Scientist: The target is an AlpA family transcriptional regulator from Rhodanobacteraceae, possibly just one domain of it: MTACTEATVGTPAHDRIVSFPELKKDWGIRFSRVHLARLEKAGRFPRRLCLGHGTVGWLTSELAQYLASHAAARSEVAV

The starting binder is an antibody Fv, numbered sequentially along each chain: VH: EVQLVESGGGLVQPGGSLRLSCAASGFNVGNYMISWVRQAPGKGLEWVASIVLYINRIDYADSVKGRFTISADTSKNTAYLQMNSLRAEDTAVYYCAREDKELYADDLWGQGTLVTVSS VL: DIQMTQSPSSLSASVGDRVTITCRASQDIYDDLAWYQQKPGKAPKLLIYSASSLYSGVPSRFSGSGSGTDFTLTISSLQPEDFATYYCQQGAAIPFTFGQGTKVEIK

Backbone model:
Amino acid sequence: MTACTEATVGTPAHDRIVSFPELKKDWGIRFSRVHLARLEKAGRFPRRLCLGHGTVGWLTSELAQYLASHAAARSEVAV
Amino acid sequence: EVQLVESGGGLVQPGGSLRLSCAASGFNVGNYMISWVRQAPGKGLEWVASIVLYINRIDYADSVKGRFTISADTSKNTAYLQMNSLRAEDTAVYYCAREDKELYADDLWGQGTLVTVSS
Amino acid sequence: DIQMTQSPSSLSASVGDRVTITCRASQDIYDDLAWYQQKPGKAPKLLIYSASSLYSGVPSRFSGSGSGTDFTLTISSLQPEDFATYYCQQGAAIPFTFGQGTKVEIK
Repeated sequence: MTACTEATVGTPAHDRIVSFPELKKDWGIRFSRVHLARLEKAGRFPRRLCLGHGTVGWLTSELAQYLASHAAARSEVAV
Repeated sequence: EVQLVESGGGLVQPGGSLRLSCAASGFNVGNYMISWVRQAPGKGLEWVASIVLYINRIDYADSVKGRFTISADTSKNTAYLQMNSLRAEDTAVYYCAREDKELYADDLWGQGTLVTVSS
Repeated sequence: DIQMTQSPSSLSASVGDRVTITCRASQDIYDDLAWYQQKPGKAPKLLIYSASSLYSGVPSRFSGSGSGTDFTLTISSLQPEDFATYYCQQGAAIPFTFGQGTKVEIK
């Protein structure tokens, strides 16, 4: 299974999977697991991917767009 | 100055197709949840579909899955509802609405566009 | 799907009356409930978000309460311009279901 390794080593598809602990540590997204589930059910957070063996996570590209969107909307609301 | 304007409604035969447009002004559709909500004559409100471009989410009501497609084009700042295989029960005024990112409620609505599906 | 049941379906009241409309969810929706007002021929307008928070520009005679499954919209002193149909909508889970509406008529 080389696709994940190739994707992480610099193939054109650089999307990676961010785990729940990494949301807080690396992305500063401090939502509880319960709050994340609520946001996902209501279409307000990226859907998690469920990988085999109980592994779950979120795509880096979708998390980046999520944060960028909130930053952009903050500027619109302030006006 | 912040507004939504729907267009594209009209009379169509059962089995026909229509494309509705929802043009936005004063904000970028790519940064908000945009929903279509319909109201049959004399009836209540029914959520139809939502698009959240910035997290790649599109969701549909079961009554329209497989027949309707929601999309958005940020370069035109417009959301769309492509309606195929239309049925009489799809007859309604179709509103588009924007969900505020802090309120989690639709604080902005268009005026609506009427779709009539009749032989 | 989460079903939203409004009560009553319609009511008539006099100017100055206290009006109460209820909305019940078929499962816990926390405080993820909005109330909308719709006048004939017009789009809905947001009144209350997050069950109890008053939207900007909405008169203070409107208030919302409740959490979980039971919610209430109250108009403390009904005015002639409050003749409209009122809808609750849950925002906790897709599909975002509405109550069937409550038509308020002024005597």

Where do they meet?

Colleague: The antibody covers the target's helical residues R38 to A42, the loop from G43 to R47, and a helical face from E62 to E76. The light chain sits near the first stretch, and the heavy chain spans the loop and the helical face. All the structures and outcomes here are computed predictions for that interface, not measurements.

Scientist: With the start as the reference, what do heavy N56H and E99Y do? N56 hydrogen-bonds to target E62, and E99 forms a salt bridge with target R44.

Colleague: Predicted affinity is far lower, and the design has no reliable pose. Tyrosine cannot replace the charge that pairs with R44, but this design can't separate the edits.

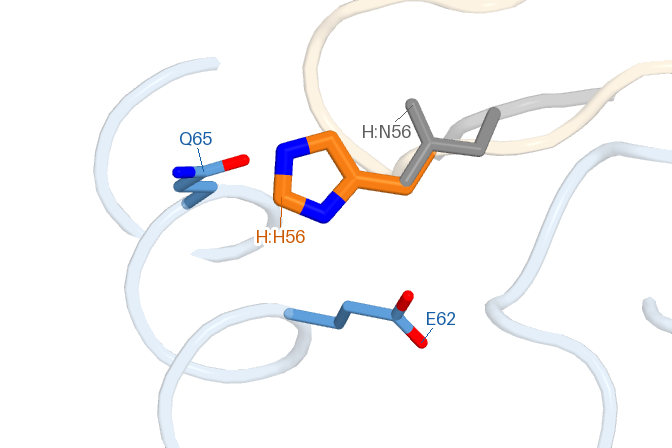
Heavy N56H near target E62 and Q65, with the old side chain gray, the new one orange and target residues blue. In every panel, a dashed line is a polar contact in that particular model; only those that persist from model to model count as bonds in the text.

Scientist: What about heavy N56V with R57W? Beside N56's bond to E62, R57 bonds to the target's E40 backbone and lies against G43 and the like-charged R47.

Colleague: That design is predicted to bind far worse, and its placement is uncertain. Valine has no hydrogen-bonding side chain, and rigid tryptophan may not reach as arginine does. Either could be responsible.

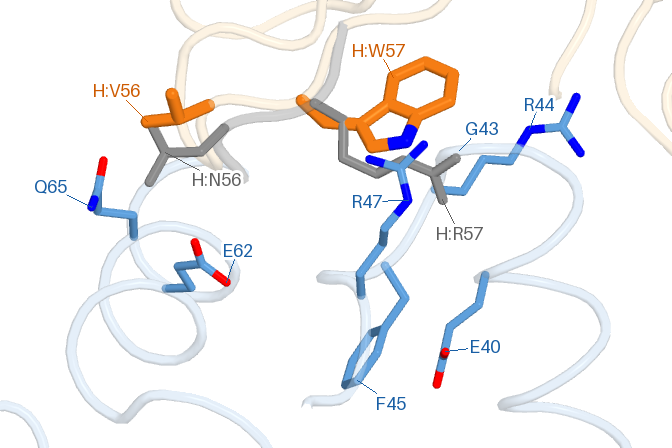
Heavy R57W and N56V, overlaid on the reference's pose, with target E40, G43, R44, F45, R47, E62 and Q65.

Scientist: Heavy F27 only grazes target E76. How does F27T fare?

Colleague: Predicted affinity is about the same. The threonine hydrogen-bonds to E76, as does heavy N28, but bonds at this edge may gain little over bonds to water. The reference stays.

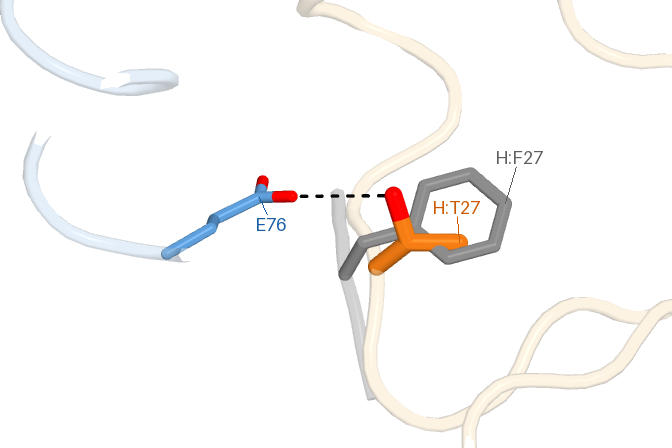
Heavy F27T beside target E76.

Scientist: Light I94 shares a backbone hydrogen bond with target K41 and rests on A42. What happens with I94W?

Colleague: It is predicted to bind better and becomes the reference. Tryptophan keeps those contacts and extends over G43, where the absence of a side chain probably lets a flat ring lie close. Elsewhere, heavy R57 gains a bond to the target's F45 backbone, while heavy D59 loses its salt bridge with R47.

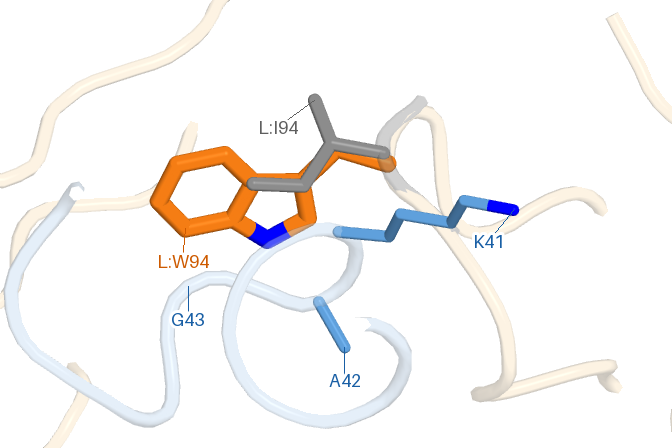
Light I94W with target K41, A42 and G43.

Scientist: Now take heavy V52T and Y104Q. V52 is just within reach of target G43, and Y104 packs against L39 and R44.

Colleague: Predicted affinity is much lower. T52 still hardly meets G43, and Q104 keeps R44 but loses L39. Light D32's salt bridge with target R38 and heavy R57's bond to F45 also go. Losing the ring may matter, though the edits share the result.

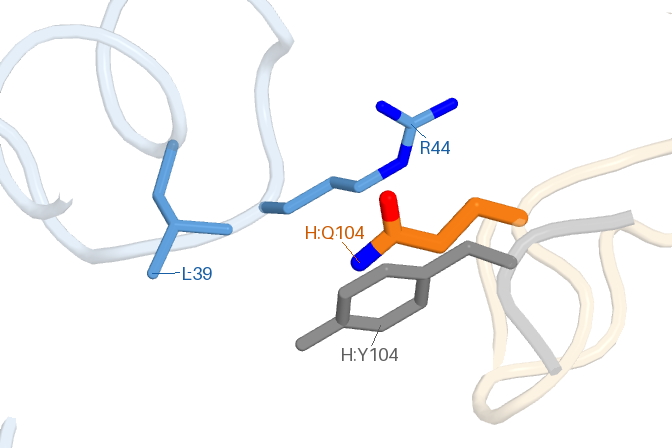
Heavy Y104Q with target L39 and R44.

Scientist: And heavy N28M with Y54N? In this reference N28 only brushes target E76, while Y54 lies against Y66 and S69.

Colleague: The pair is predicted to bind worse. M28 bonds to E76 through its backbone, and N54 bonds to S69 and the Q65 backbone but leaves Y66. Those bonds may not repay the lost aromatic packing, although the methionine could contribute.

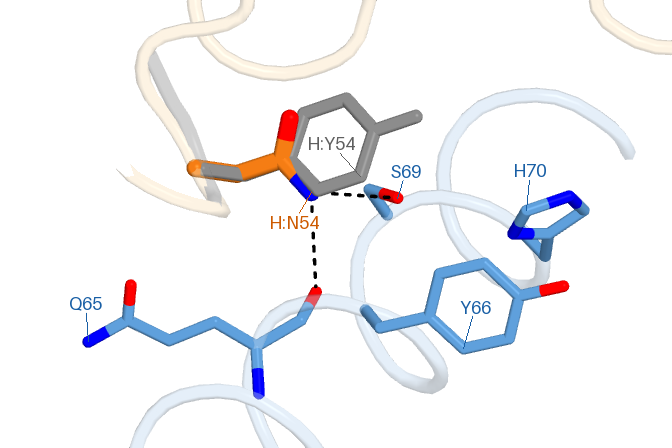
Heavy Y54N with target Q65, Y66, S69 and H70.

Scientist: Suppose heavy Y54E comes with Y32R. Y54 has those same contacts, and Y32 touches target A73 and E76, hydrogen-bonding to the latter.

Colleague: Predicted affinity is far lower, with no dependable pose to inspect. Both rings on the helical face give way to flexible, charged side chains, which plausibly cover it poorly.

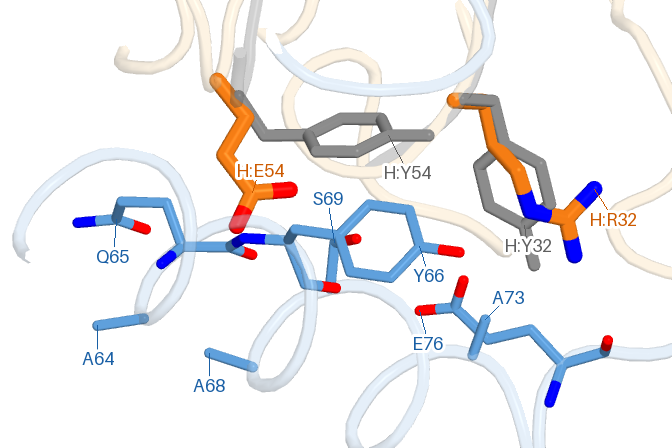
Heavy Y54E and Y32R, overlaid on the reference's pose, along target residues including Y66, S69, A73 and E76.

Scientist: What does heavy E99Y do alone, at the salt bridge with target R44?

Colleague: By itself it is predicted to bind far worse, again without a settled pose. R44 probably needs its acidic partner, and the ring may also crowd it. This edit could account for the earlier result with N56H, whose own effect remains unknown.

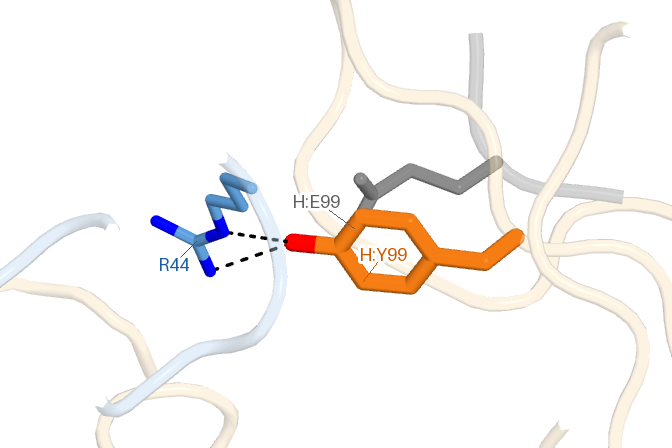
Heavy E99Y beside target R44.

Scientist: Light Y30 leans on target R38. What about Y30F?

Colleague: The predicted affinity is essentially unchanged, so the reference stays. Phenylalanine leans on R38 too, suggesting the hydroxyl adds little.

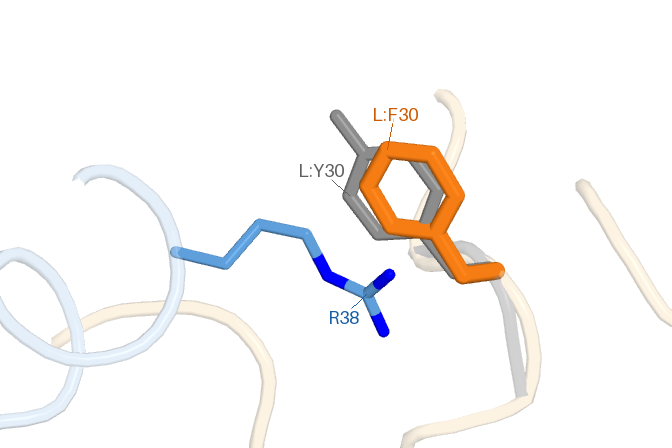
Light Y30F beside target R38.

Scientist: How about light F96D, where the phenylalanine packs against target A42?

Colleague: That design is predicted to bind worse. Aspartate finds no lasting contact, and a charge probably suits alanine's methyl group poorly. The surroundings shift too: light D32 swaps its salt bridge from target R38 to R44, and heavy Y32 loses its packing on E76.

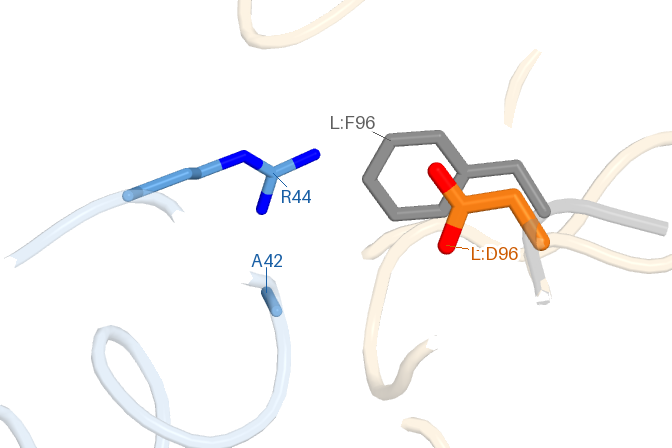
Light F96D with target A42 and R44.

Scientist: Heavy I55 nestles among target R44, F45, P46 and Y66. What comes of I55T?

Colleague: Predicted affinity is higher, making this the reference. Threonine keeps that packing and adds a hydrogen bond to the G43 backbone. It branches like isoleucine, so it probably fits the same space while satisfying a polar group in the loop. Heavy N28 and N31 also gain bonds to the helical face, though heavy M33 leaves G43.

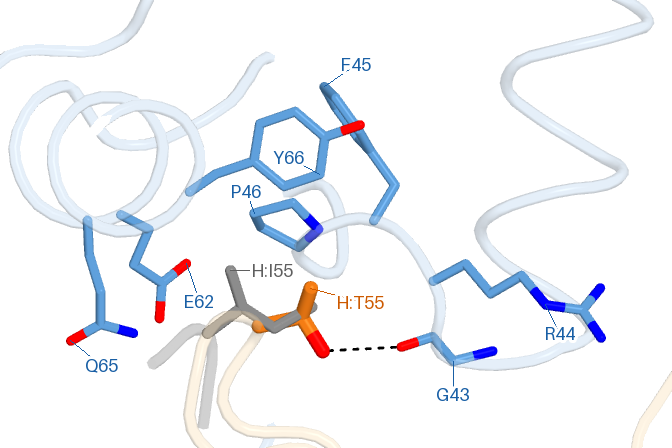
Heavy I55T with target G43, R44, F45, P46, E62, Q65 and Y66.

Scientist: What if heavy Y104, lying across target L39 and R44, takes the edit Y104S?

Colleague: Predicted affinity is lower. Serine loses L39 and scarcely reaches R44, so it seems too short to cover that surface.

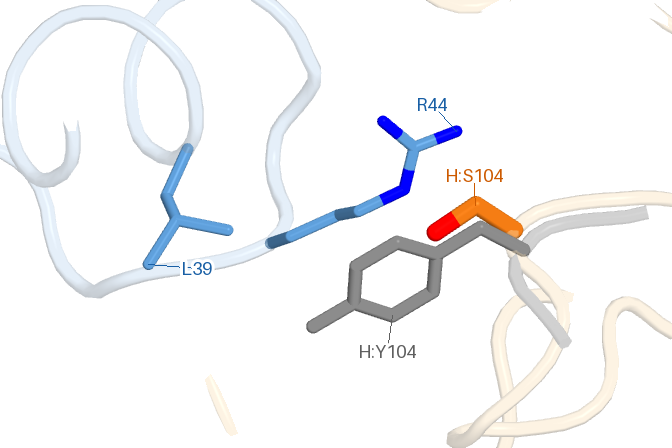
Heavy Y104S with target L39 and R44.

Scientist: Light A92 makes only glancing contact with target R38, K41 and A42. Does A92F change anything?

Colleague: It is predicted to bind about as well as the reference, which stays. The ring packs against R38 and K41, and heavy D107 meets target V79. The contacts don't explain why this brings no gain.

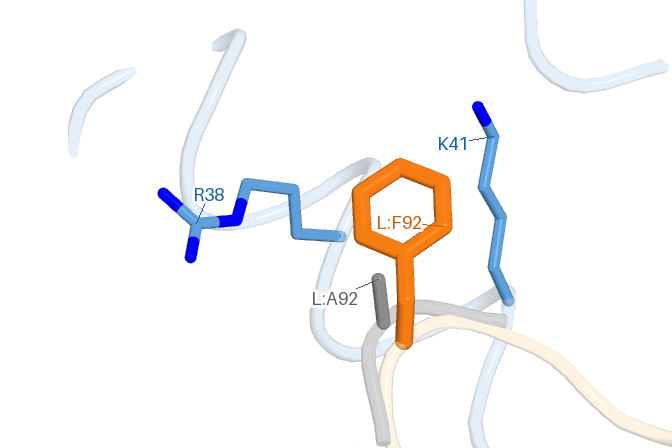
Light A92F with target R38 and K41.

Scientist: Heavy Y32 rests on target E76 and hydrogen-bonds to it. What does Y32G do?

Colleague: This design is predicted to bind worse. Glycine holds no contact, heavy K101 slips off target A73, and heavy Y54 and N56 lose bonds to Q65. The tyrosine may help seat neighbouring loops, and glycine may also loosen its own.

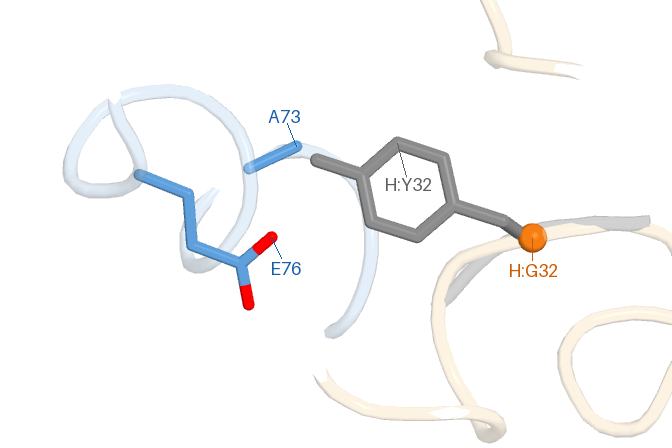
Heavy Y32G with target A73 and E76.

Scientist: And heavy Y104V, in place of the ring against target L39 and R44?

Colleague: Predicted affinity is lower. Valine touches R44 but misses L39, and light D31 loses a salt bridge with target R38. Glutamine, serine and valine all give up L39, which suggests the position needs tyrosine's reach and breadth, beyond being merely hydrophobic.

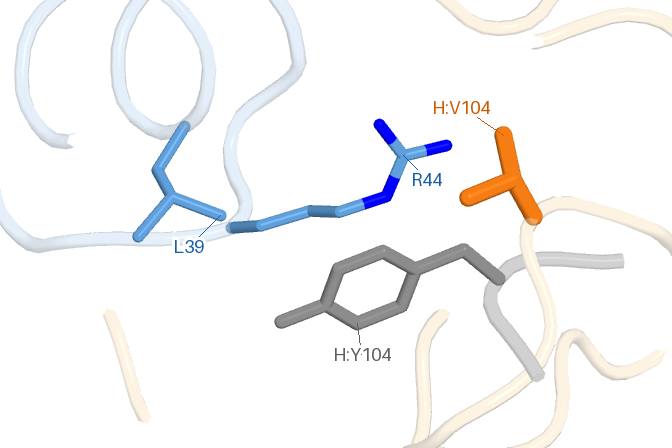
Heavy Y104V with target L39 and R44.

Scientist: Consider heavy K101R with light D32T. K101 bonds to target S69 and lies against H70 and A73, while D32 pairs with R38.

Colleague: There is little change in predicted affinity, and the reference stays. Arginine keeps lysine's contacts and adds a bond to H70. T32 only grazes R44, and both light D31 and D32 lose their salt bridges with R38. The edits might offset each other, or both be nearly neutral.

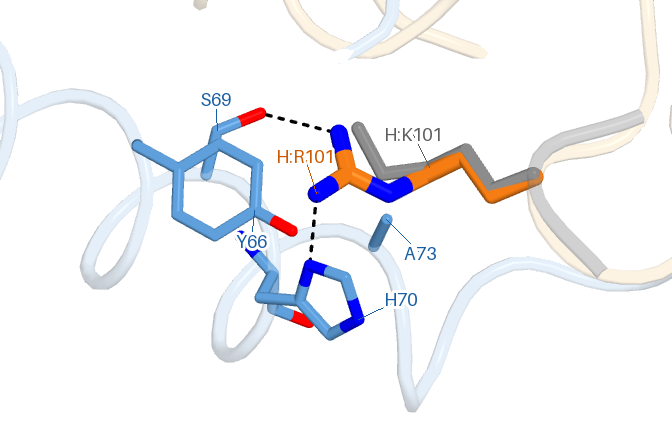
Heavy K101R with target Y66, S69, H70 and A73.

Scientist: What about heavy V52A with light D32G? V52 skims target G43, and D32 has that salt bridge with R38.

Colleague: Together they are predicted to bind better, and this becomes the reference. A52 still only skims G43, and G32 has no stable contact. Heavy M33 regains G43, Y32 packs on A73 and K101 on S69, while some bonds to Q65 and S69 disappear. Smaller side chains may let the loops settle differently, but the contacts give no clear explanation, and neither edit can take the credit alone.

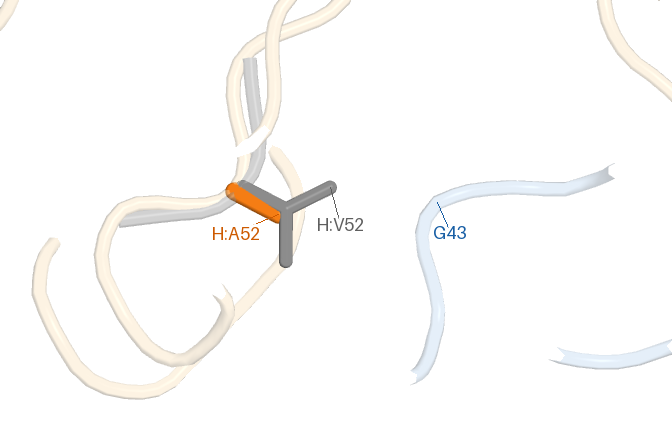
Heavy V52A beside target G43.

Scientist: Heavy T55 bonds to the target's G43 backbone and packs among R44, F45, P46 and Y66. How does T55I fare here?

Colleague: Predicted affinity is lower, so threonine stays. Isoleucine packs against the same residues without the G43 bond, and heavy L53 loses its bond to target Q65 and Y54 its contact with H70. The swap favors threonine in both directions, supporting a role for its hydroxyl.

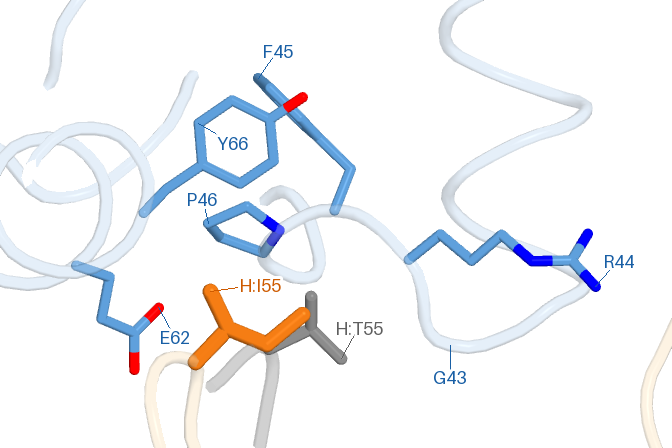
Heavy T55I with target G43, R44, F45, P46, E62 and Y66.

Scientist: Which design is best overall?

Colleague: The one carrying heavy V52A and I55T with light D32G and I94W. It is predicted to bind far better than the start, with a confidently modelled interface: VH: EVQLVESGGGLVQPGGSLRLSCAASGFNVGNYMISWVRQAPGKGLEWVASIALYTNRIDYADSVKGRFTISADTSKNTAYLQMNSLRAEDTAVYYCAREDKELYADDLWGQGTLVTVSS VL: DIQMTQSPSSLSASVGDRVTITCRASQDIYDGLAWYQQKPGKAPKLLIYSASSLYSGVPSRFSGSGSGTDFTLTISSLQPEDFATYYCQQGAAWPFTFGQGTKVEIK

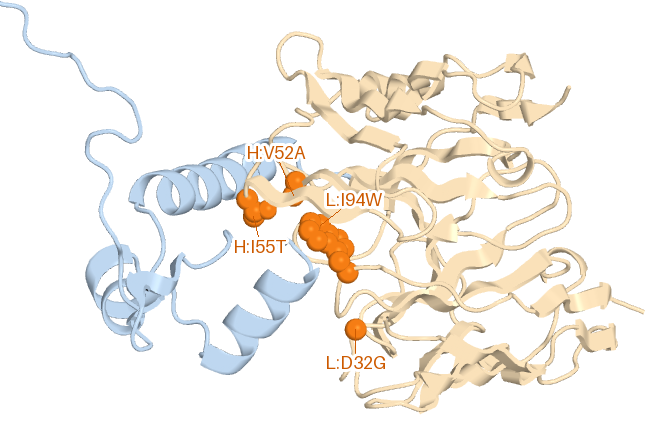
The whole final complex, with the target pale blue, the binder pale orange and side chains that differ from the start as orange spheres.

Scientist: So what does this target want from a binder?

Colleague: The predictions favor a close fit around its A42 to P46 stretch. That means an acid at heavy 99 for R44, threonine at heavy 55 for the G43 backbone, and aromatic rings at light 94 over A42 and G43, light 96 on A42, and heavy 104 across L39 and R44. On the helical face they favor tyrosine at heavy 32 for E76. Judging from paired edits only, they also favor keeping heavy Y54, N56 and R57, and having small residues at heavy 52 and light 32 together.

They argue against replacing the acid facing R44 with a ring, shrinking the rings at heavy 32 and 104, or putting an acid against A42. The salt bridge from light 32 to R38 appears dispensable, and extra contacts at the edges, from heavy 27 or light 92, bring no predicted gain.